The target is a DUF2285 domain-containing protein from Alphaproteobacteria. The site is largely helical, with small alanine and glycine residues set among histidines and charged side chains, and it extends into adjoining loops.

Target sequence: MTDYDRQHLKLYARLLDAEADDAPLADIVKILFGIDADAEPERAHKLHAGHLGRAHWMAENGYRNLIAG

Starting nanobody (VHH) sequence: QVQLVESGGGLVQAGGSLRLSCTASGRTSSVHVVAWFRQAPGKEREFLATVYWGGGRTYYMDSVKGRFTISRDKGKNTVYLQMDSLKPEDTAVYYCTAHDYGSIDDEYWGQGTQVTVSS

Co-folded model of the target and the binder:
Amino acid sequence: MTDYDRQHLKLYARLLDAEADDAPLADIVKILFGIDADAEPERAHKLHAGHLGRAHWMAENGYRNLIAG
Amino acid sequence: QVQLVESGGGLVQAGGSLRLSCTASGRTSSVHVVAWFRQAPGKEREFLATVYWGGGRTYYMDSVKGRFTISRDKGKNTVYLQMDSLKPEDTAVYYCTAHDYGSIDDEYWGQGTQVTVSS
Repeated sequence: MTDYDRQHLKLYARLLDAEADDAPLADIVKILFGIDADAEPERAHKLHAGHLGRAHWMAENGYRNLIAG
Repeated sequence: QVQLVESGGGLVQAGGSLRLSCTASGRTSSVHVVAWFRQAPGKEREFLATVYWGGGRTYYMDSVKGRFTISRDKGKNTVYLQMDSLKPEDTAVYYCTAHDYGSIDDEYWGQGTQVTVSS
């Protein structure tokens, strides 16, 4: 687990909760990254995909209690 | 390392259909999400749709929702983009991309496949 991960545990938890709630991508990136997905769709995709992937990896590699709440 | 190869592009008349394929090879077990983009001449690259490996969840931009369908075949390491009701405005080079589970920034791109929609 990196220093970046320690500073973003809350973000990872919120991404996983939003996925579990089936929240629209546009809402997720607006709320969590401050990005309008219609105006910056590539950036919205990249930030969401990268951070969600990291959140899943952490949950599956022994860090679940830190991010699942 | 993951390599992506797109196929299925070509020339089609307006109103027609095409199915694009994106096949991953190499260290494919770490791929967690695949997306389709396109870029028309003189325009910025446009995100179209994504599919997540773990649950098959999909997301579409409004411009293609209802006309394009993204799907996956995990057994073949392949993602498809079914494109129906094609319009001349859909003319572009289509790219697939992939993200790894463990990396925020690692992104792989295919070389692209040309789709041309004639009137």

Numbering runs sequentially along each chain rather than following an antibody scheme. All structures, and all judgments of whether binding gains or suffers, come from computation rather than measurement. Each round modifies the parent, the best design up to that point.

Round 1 changes the binder's Arg57 to Ser and Ser103 to Pro. Arg57, in CDR2, forms a salt bridge with target Asp22 and hydrogen bonds to the backbone of Glu19 and Ala23; Ser103, in CDR3, grazes target Gly50. Predicted binding is reduced, and no reliable pose emerges. Either the lost charge pair or proline's constraint on the loop could be responsible.

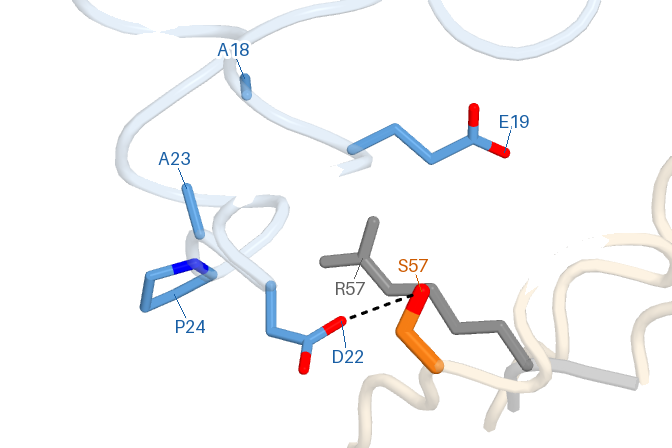
Arg57 to Ser near target Glu19, Asp22 and Ala23, with the old side chain gray, the new one orange and target residues blue. The close-ups each come from a single predicted structure, whose polar contacts are dashed; a bond that most other predictions lack is treated as absent in the text.

Round 2 substitutes Thr50 to Glu and Tyr59 to Arg in CDR2, where the threonine skims target His45 and the tyrosine rests on target Leu25. The variant is a poorer predicted binder, with an uncertain placement. Both substitutions introduce charge, which may be costly where the surfaces pack together.

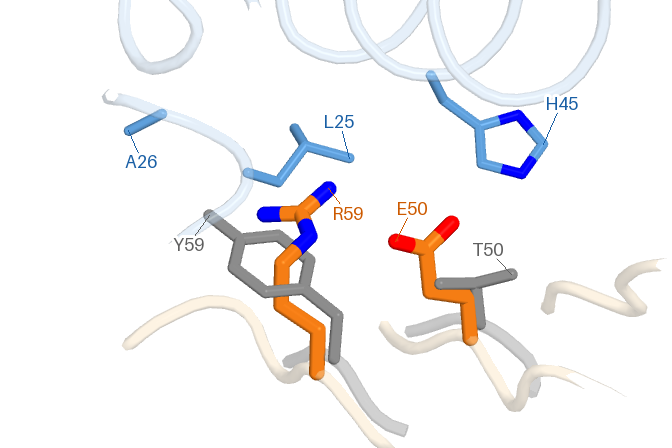
Tyr59 to Arg and Thr50 to Glu, with target Leu25, Ala26 and His45.

Round 3 pairs Tyr59 to Arg, again at the Leu25 contact, with Ile104 to Leu. In CDR3, Ile104 nestles against target Tyr4, Gly50, His51 and Arg54. Predicted affinity falls, and the complex cannot be modelled confidently. The arginine shared with round 2 is a suspect, though leucine's different branching may also fit poorly.

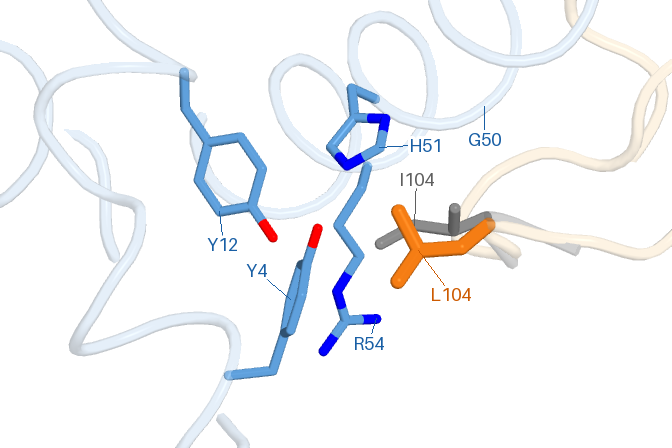
Ile104 to Leu among target Tyr4, Gly50, His51 and Arg54.

Round 4 alters CDR3 with Thr97 to Tyr and Gly102 to Phe. Thr97 lightly touches target His45, and the backbone of Gly102 hydrogen bonds to target Arg54. The pair is predicted to be harmful. No dependable pose remains, perhaps because rings crowd places that suit small residues.

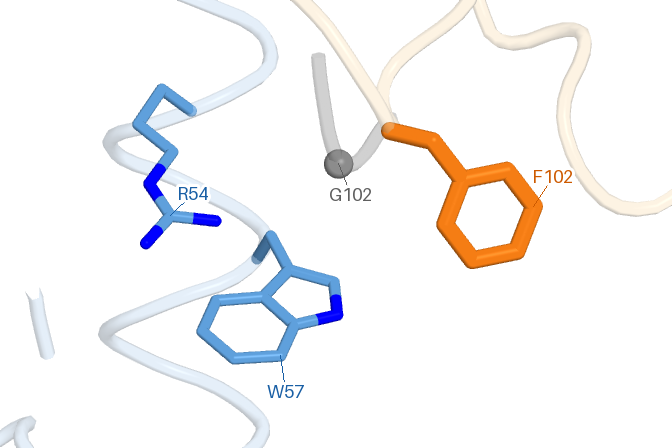
Gly102 to Phe near target Arg54 and Trp57, with the variant overlaid on the parent's pose.

Round 5 makes Tyr52 to Arg and Gly54 to Ser in CDR2. Tyr52 hydrogen bonds to target His48 and lies against Leu52, while Gly54 has no steady contact. Predicted binding is improved, and this becomes the parent. Arg52 keeps the Leu52 contact and forms a salt bridge with target Glu19, whereas Ser54 finds no stable partner. The new charge pair is the likelier cause, although it is not tested alone.

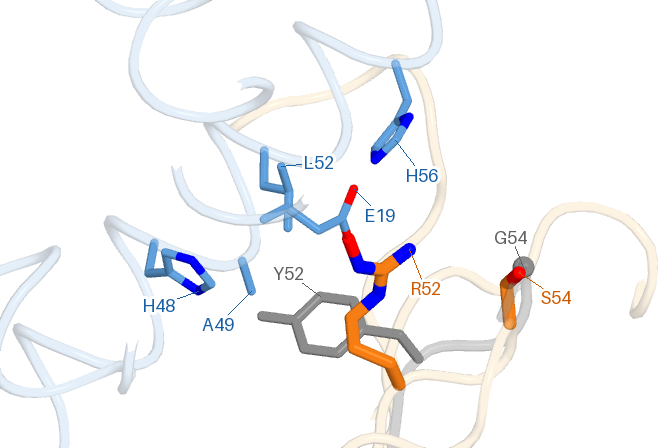
Tyr52 to Arg and Gly54 to Ser, with target Glu19, His48 and Leu52.

Round 6 introduces Tyr101 to Glu and Glu107 to Leu in CDR3. The tyrosine covers target Gly53 and His56, and the glutamate pairs with target Lys46. Predicted affinity falls sharply, leaving no credible pose. Removing a packing ring and a salt bridge together plausibly weakens the loop's hold.

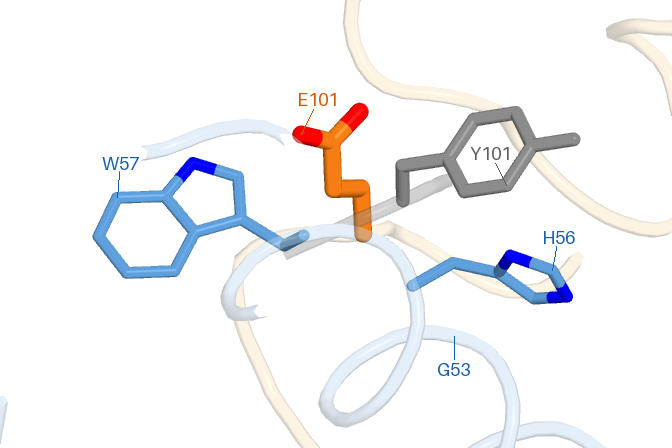
Tyr101 to Glu beside target Gly53, His56 and Trp57.

Round 7 combines His99 to Phe with Ile104 to Tyr. His99, also in CDR3, lies against target Lys46 and Ala49; Ile104 occupies its niche by Tyr4 and Gly50. This is a much poorer predicted binder, and its position is unresolved. Tyrosine may be too large for the niche, but the phenylalanine's share is unknown.

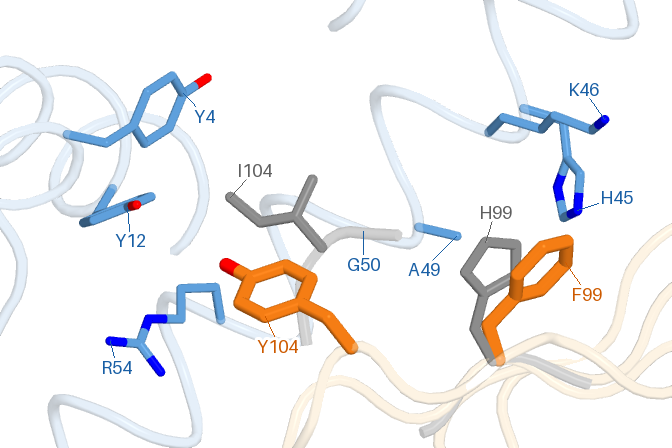
Ile104 to Tyr and His99 to Phe near target Tyr4, Lys46, Ala49 and Gly50, overlaid on the parent's pose.

Round 8 changes Thr97 to Leu, at the edge of target His45, and Glu107 to Trp, at the salt bridge with target Lys46. Predicted binding is greatly reduced. Both new side chains pack against Lys46, and the tryptophan also reaches Ala49. Elsewhere Arg52 gains target His56, but Tyr59 loses target Leu25 and framework Met61 loses target Pro41. The added bulk appears to shift the binder without making up for the lost contacts.

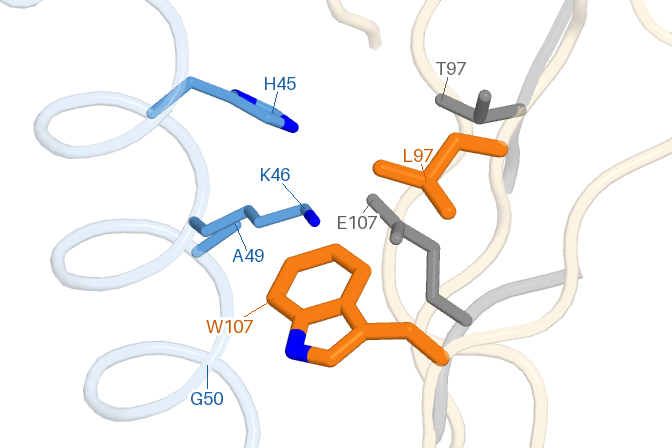
Glu107 to Trp and Thr97 to Leu, with target His45, Lys46 and Ala49.

Round 9 brings together Gly102 to Phe and Ile104 to Trp, replacing residues that both contact target Arg54. The combination is predicted to be very harmful and yields no trustworthy pose. This stretch of CDR3 probably lies too close to the helix to accept such rings.

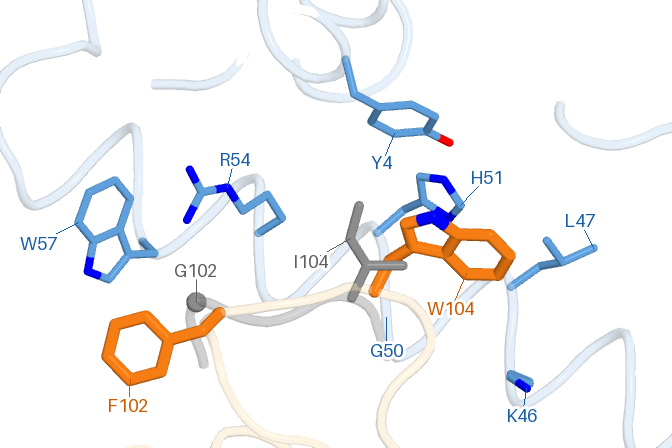
Ile104 to Trp and Gly102 to Phe, with target Tyr4, Gly50, Arg54 and Trp57.

Round 10 substitutes Ala35 to Ser in CDR1 and Thr97 to Phe. The alanine packs against target His45, which the threonine only brushes. Predicted affinity falls steeply, and the docking is uncertain. Every larger residue tried at 97 has accompanied a loss, suggesting limited room, though serine's polarity could also matter.

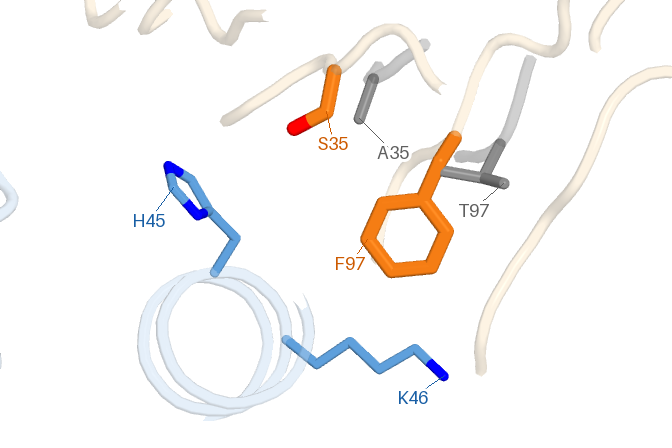
Ala35 to Ser and Thr97 to Phe beside target His45 and Lys46.

Round 11 makes only Gly102 to Leu, at the backbone hydrogen bond to target Arg54. The result is a far poorer predicted binder with no settled pose. Here the cost belongs to a single substitution. The loop probably needs glycine's small size or backbone freedom, which would also account for both Phe102 variants.

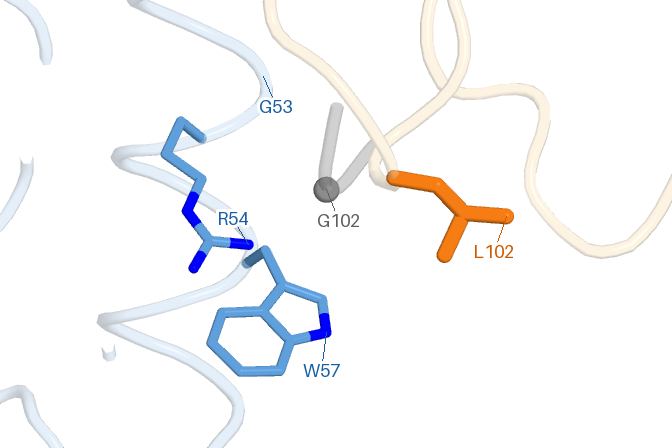
Gly102 to Leu near target Gly53, Arg54 and Trp57.

Round 12 pairs Thr50 to Val with Tyr101 to Leu. Thr50 has marginal contact with target Leu25 and His45, while Tyr101 lies over target Gly53 and His56. Predicted binding is strongly reduced, and no convincing complex forms. Leucine may be a poor stand-in for a flat ring, or the threonine hydroxyl may be missed.

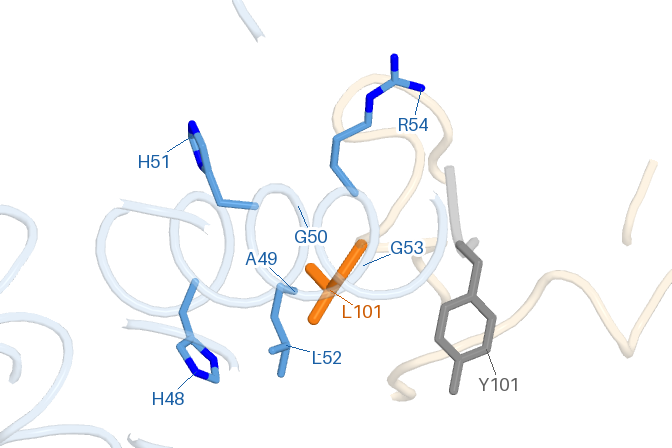
Tyr101 to Leu with target residues His48 through Arg54, overlaid on the parent's pose.

Round 13 changes Asp100 to Pro, at a CDR3 position with no steady target contact. Predicted affinity rises, and the proline is carried forward. It makes no lasting contact either, so contacts do not explain the gain; it may stiffen the loop in a useful shape.

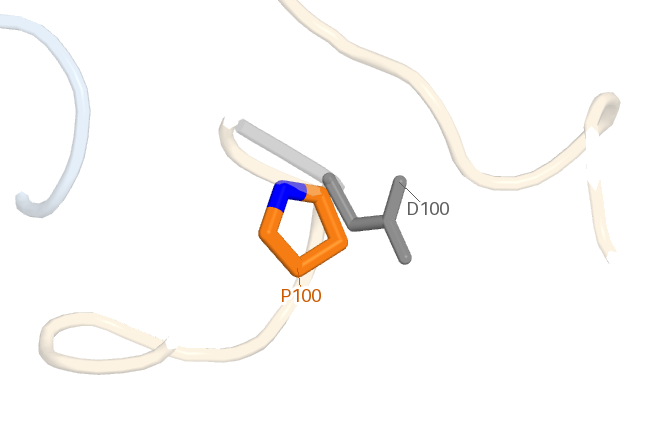
Asp100 to Pro, with no target residue close enough to draw.

Round 14 makes Tyr101 to Phe and Ile104 to Ala. The tyrosine touches target Gly53 and His56, and the isoleucine touches target Tyr4, Gly50, His51 and Arg54. Together they are predicted to be very harmful. Phe101 retains only His56, and Ala104 only Gly50. An underfilled niche is a likely cause, with a possible contribution from the missing hydroxyl.

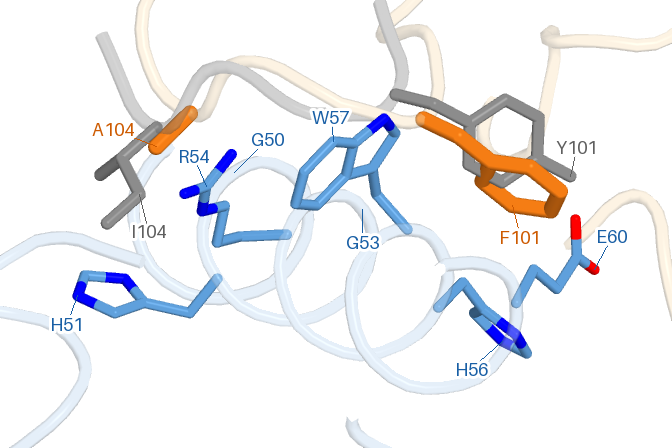
Ile104 to Ala and Tyr101 to Phe, with target Gly50, His51, Gly53, Arg54 and His56.

Round 15 substitutes His32 to Pro in CDR1. The histidine hydrogen bonds to the backbone of target Ala49 and Gly53 and packs against them and Leu52. Predicted binding is essentially unchanged, and the parent is retained. Pro32 rests on target Leu52, Gly53 and His56, while Arg52 trades Glu19 for Asp22. The histidine's hydrogen bonds seem dispensable when other contacts replace them.

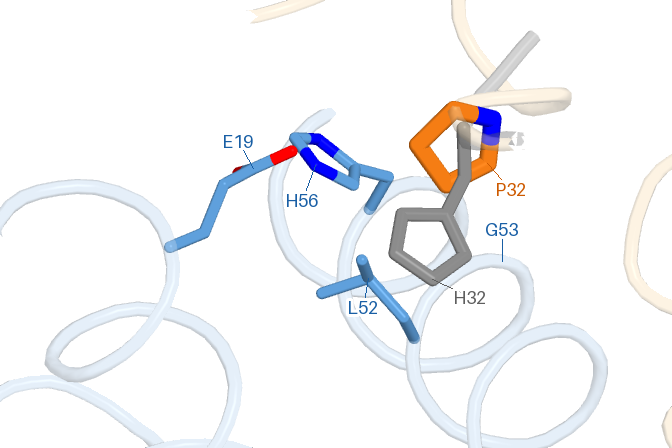
His32 to Pro near target Leu52, Gly53 and His56, with the parent overlaid on the new pose.

Round 16 combines Thr50 to Phe, beside target His45, with Ile104 to Pro, in the niche by target Tyr4 and Gly50. Predicted affinity falls markedly, with no well-defined pose. The ring may crowd the interface, or proline may distort CDR3 and fill the niche poorly.

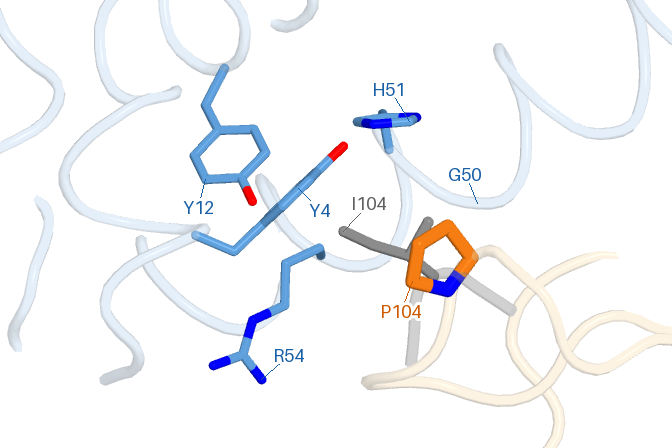
Ile104 to Pro among target Tyr4, Gly50, His51 and Arg54.

Round 17 makes Arg57 to Ser and His99 to Trp. Arg57 pairs with target Asp22 and bonds to the Ala23 backbone; His99 contacts target Lys46 and Ala49. The variant is a better predicted binder, and both substitutions are kept. Trp99 extends the packing to Gly50, its broad ring plausibly suiting this flat patch of helix. Ser57 forms a backbone hydrogen bond with Asp22, and Arg52 takes over the salt bridge, while His32 loses its backbone bonds to the target. Arg52 was absent in round 1, which, along with that round's proline, may explain the differing outcomes of Ser57.

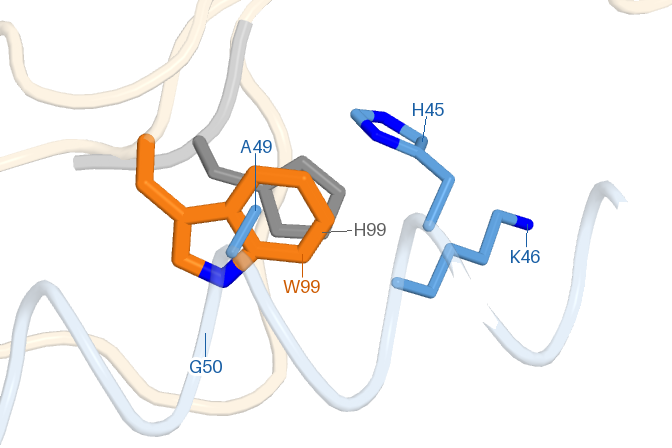
His99 to Trp against target His45, Lys46, Ala49 and Gly50.

The round 17 design is the best overall, carrying Tyr52 to Arg, Gly54 to Ser, Arg57 to Ser, His99 to Trp and Asp100 to Pro. It is a far better predicted binder than the start, with a confidently modelled interface.

Final sequence: QVQLVESGGGLVQAGGSLRLSCTASGRTSSVHVVAWFRQAPGKEREFLATVRWSGGSTYYMDSVKGRFTISRDKGKNTVYLQMDSLKPEDTAVYYCTAWPYGSIDDEYWGQGTQVTVSS

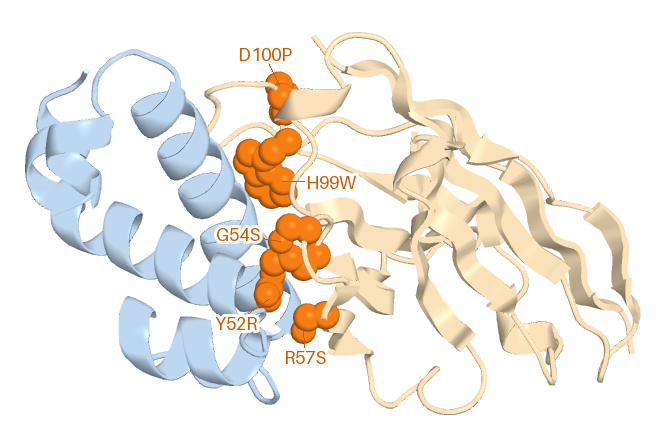
The final complex, with the target pale blue, the binder pale orange and side chains that differ from the start as orange spheres.

The predictions favor a binder that closely covers the target helix from Pro41 to Trp57. In CDR3, they favor a broad aromatic at 99 over target Ala49 and Gly50, proline at 100, glycine at 102 against target Arg54, and isoleucine at 104 by target Tyr4. Tyr101 ends up packing on target Trp57 and hydrogen bonding to Glu60 and Asn61, while Glu107 bonds to target His45. In CDR2, they favor arginine at 52 facing target Glu19 and Asp22, with serine then acceptable at 57, and tyrosine at 59 against target Leu25. Framework Phe37, Phe47 and Met61 cover the patch formed by target Pro41, Glu42 and His45, and Arg45 pairs with Glu42, though none of these is varied.

The clearest thing to avoid is a bulky side chain at binder position 102. On evidence from paired substitutions only, the predictions also disfavor enlarging Thr97, placing arginine at 59, and replacing Thr50, Tyr101, Ile104 or Glu107.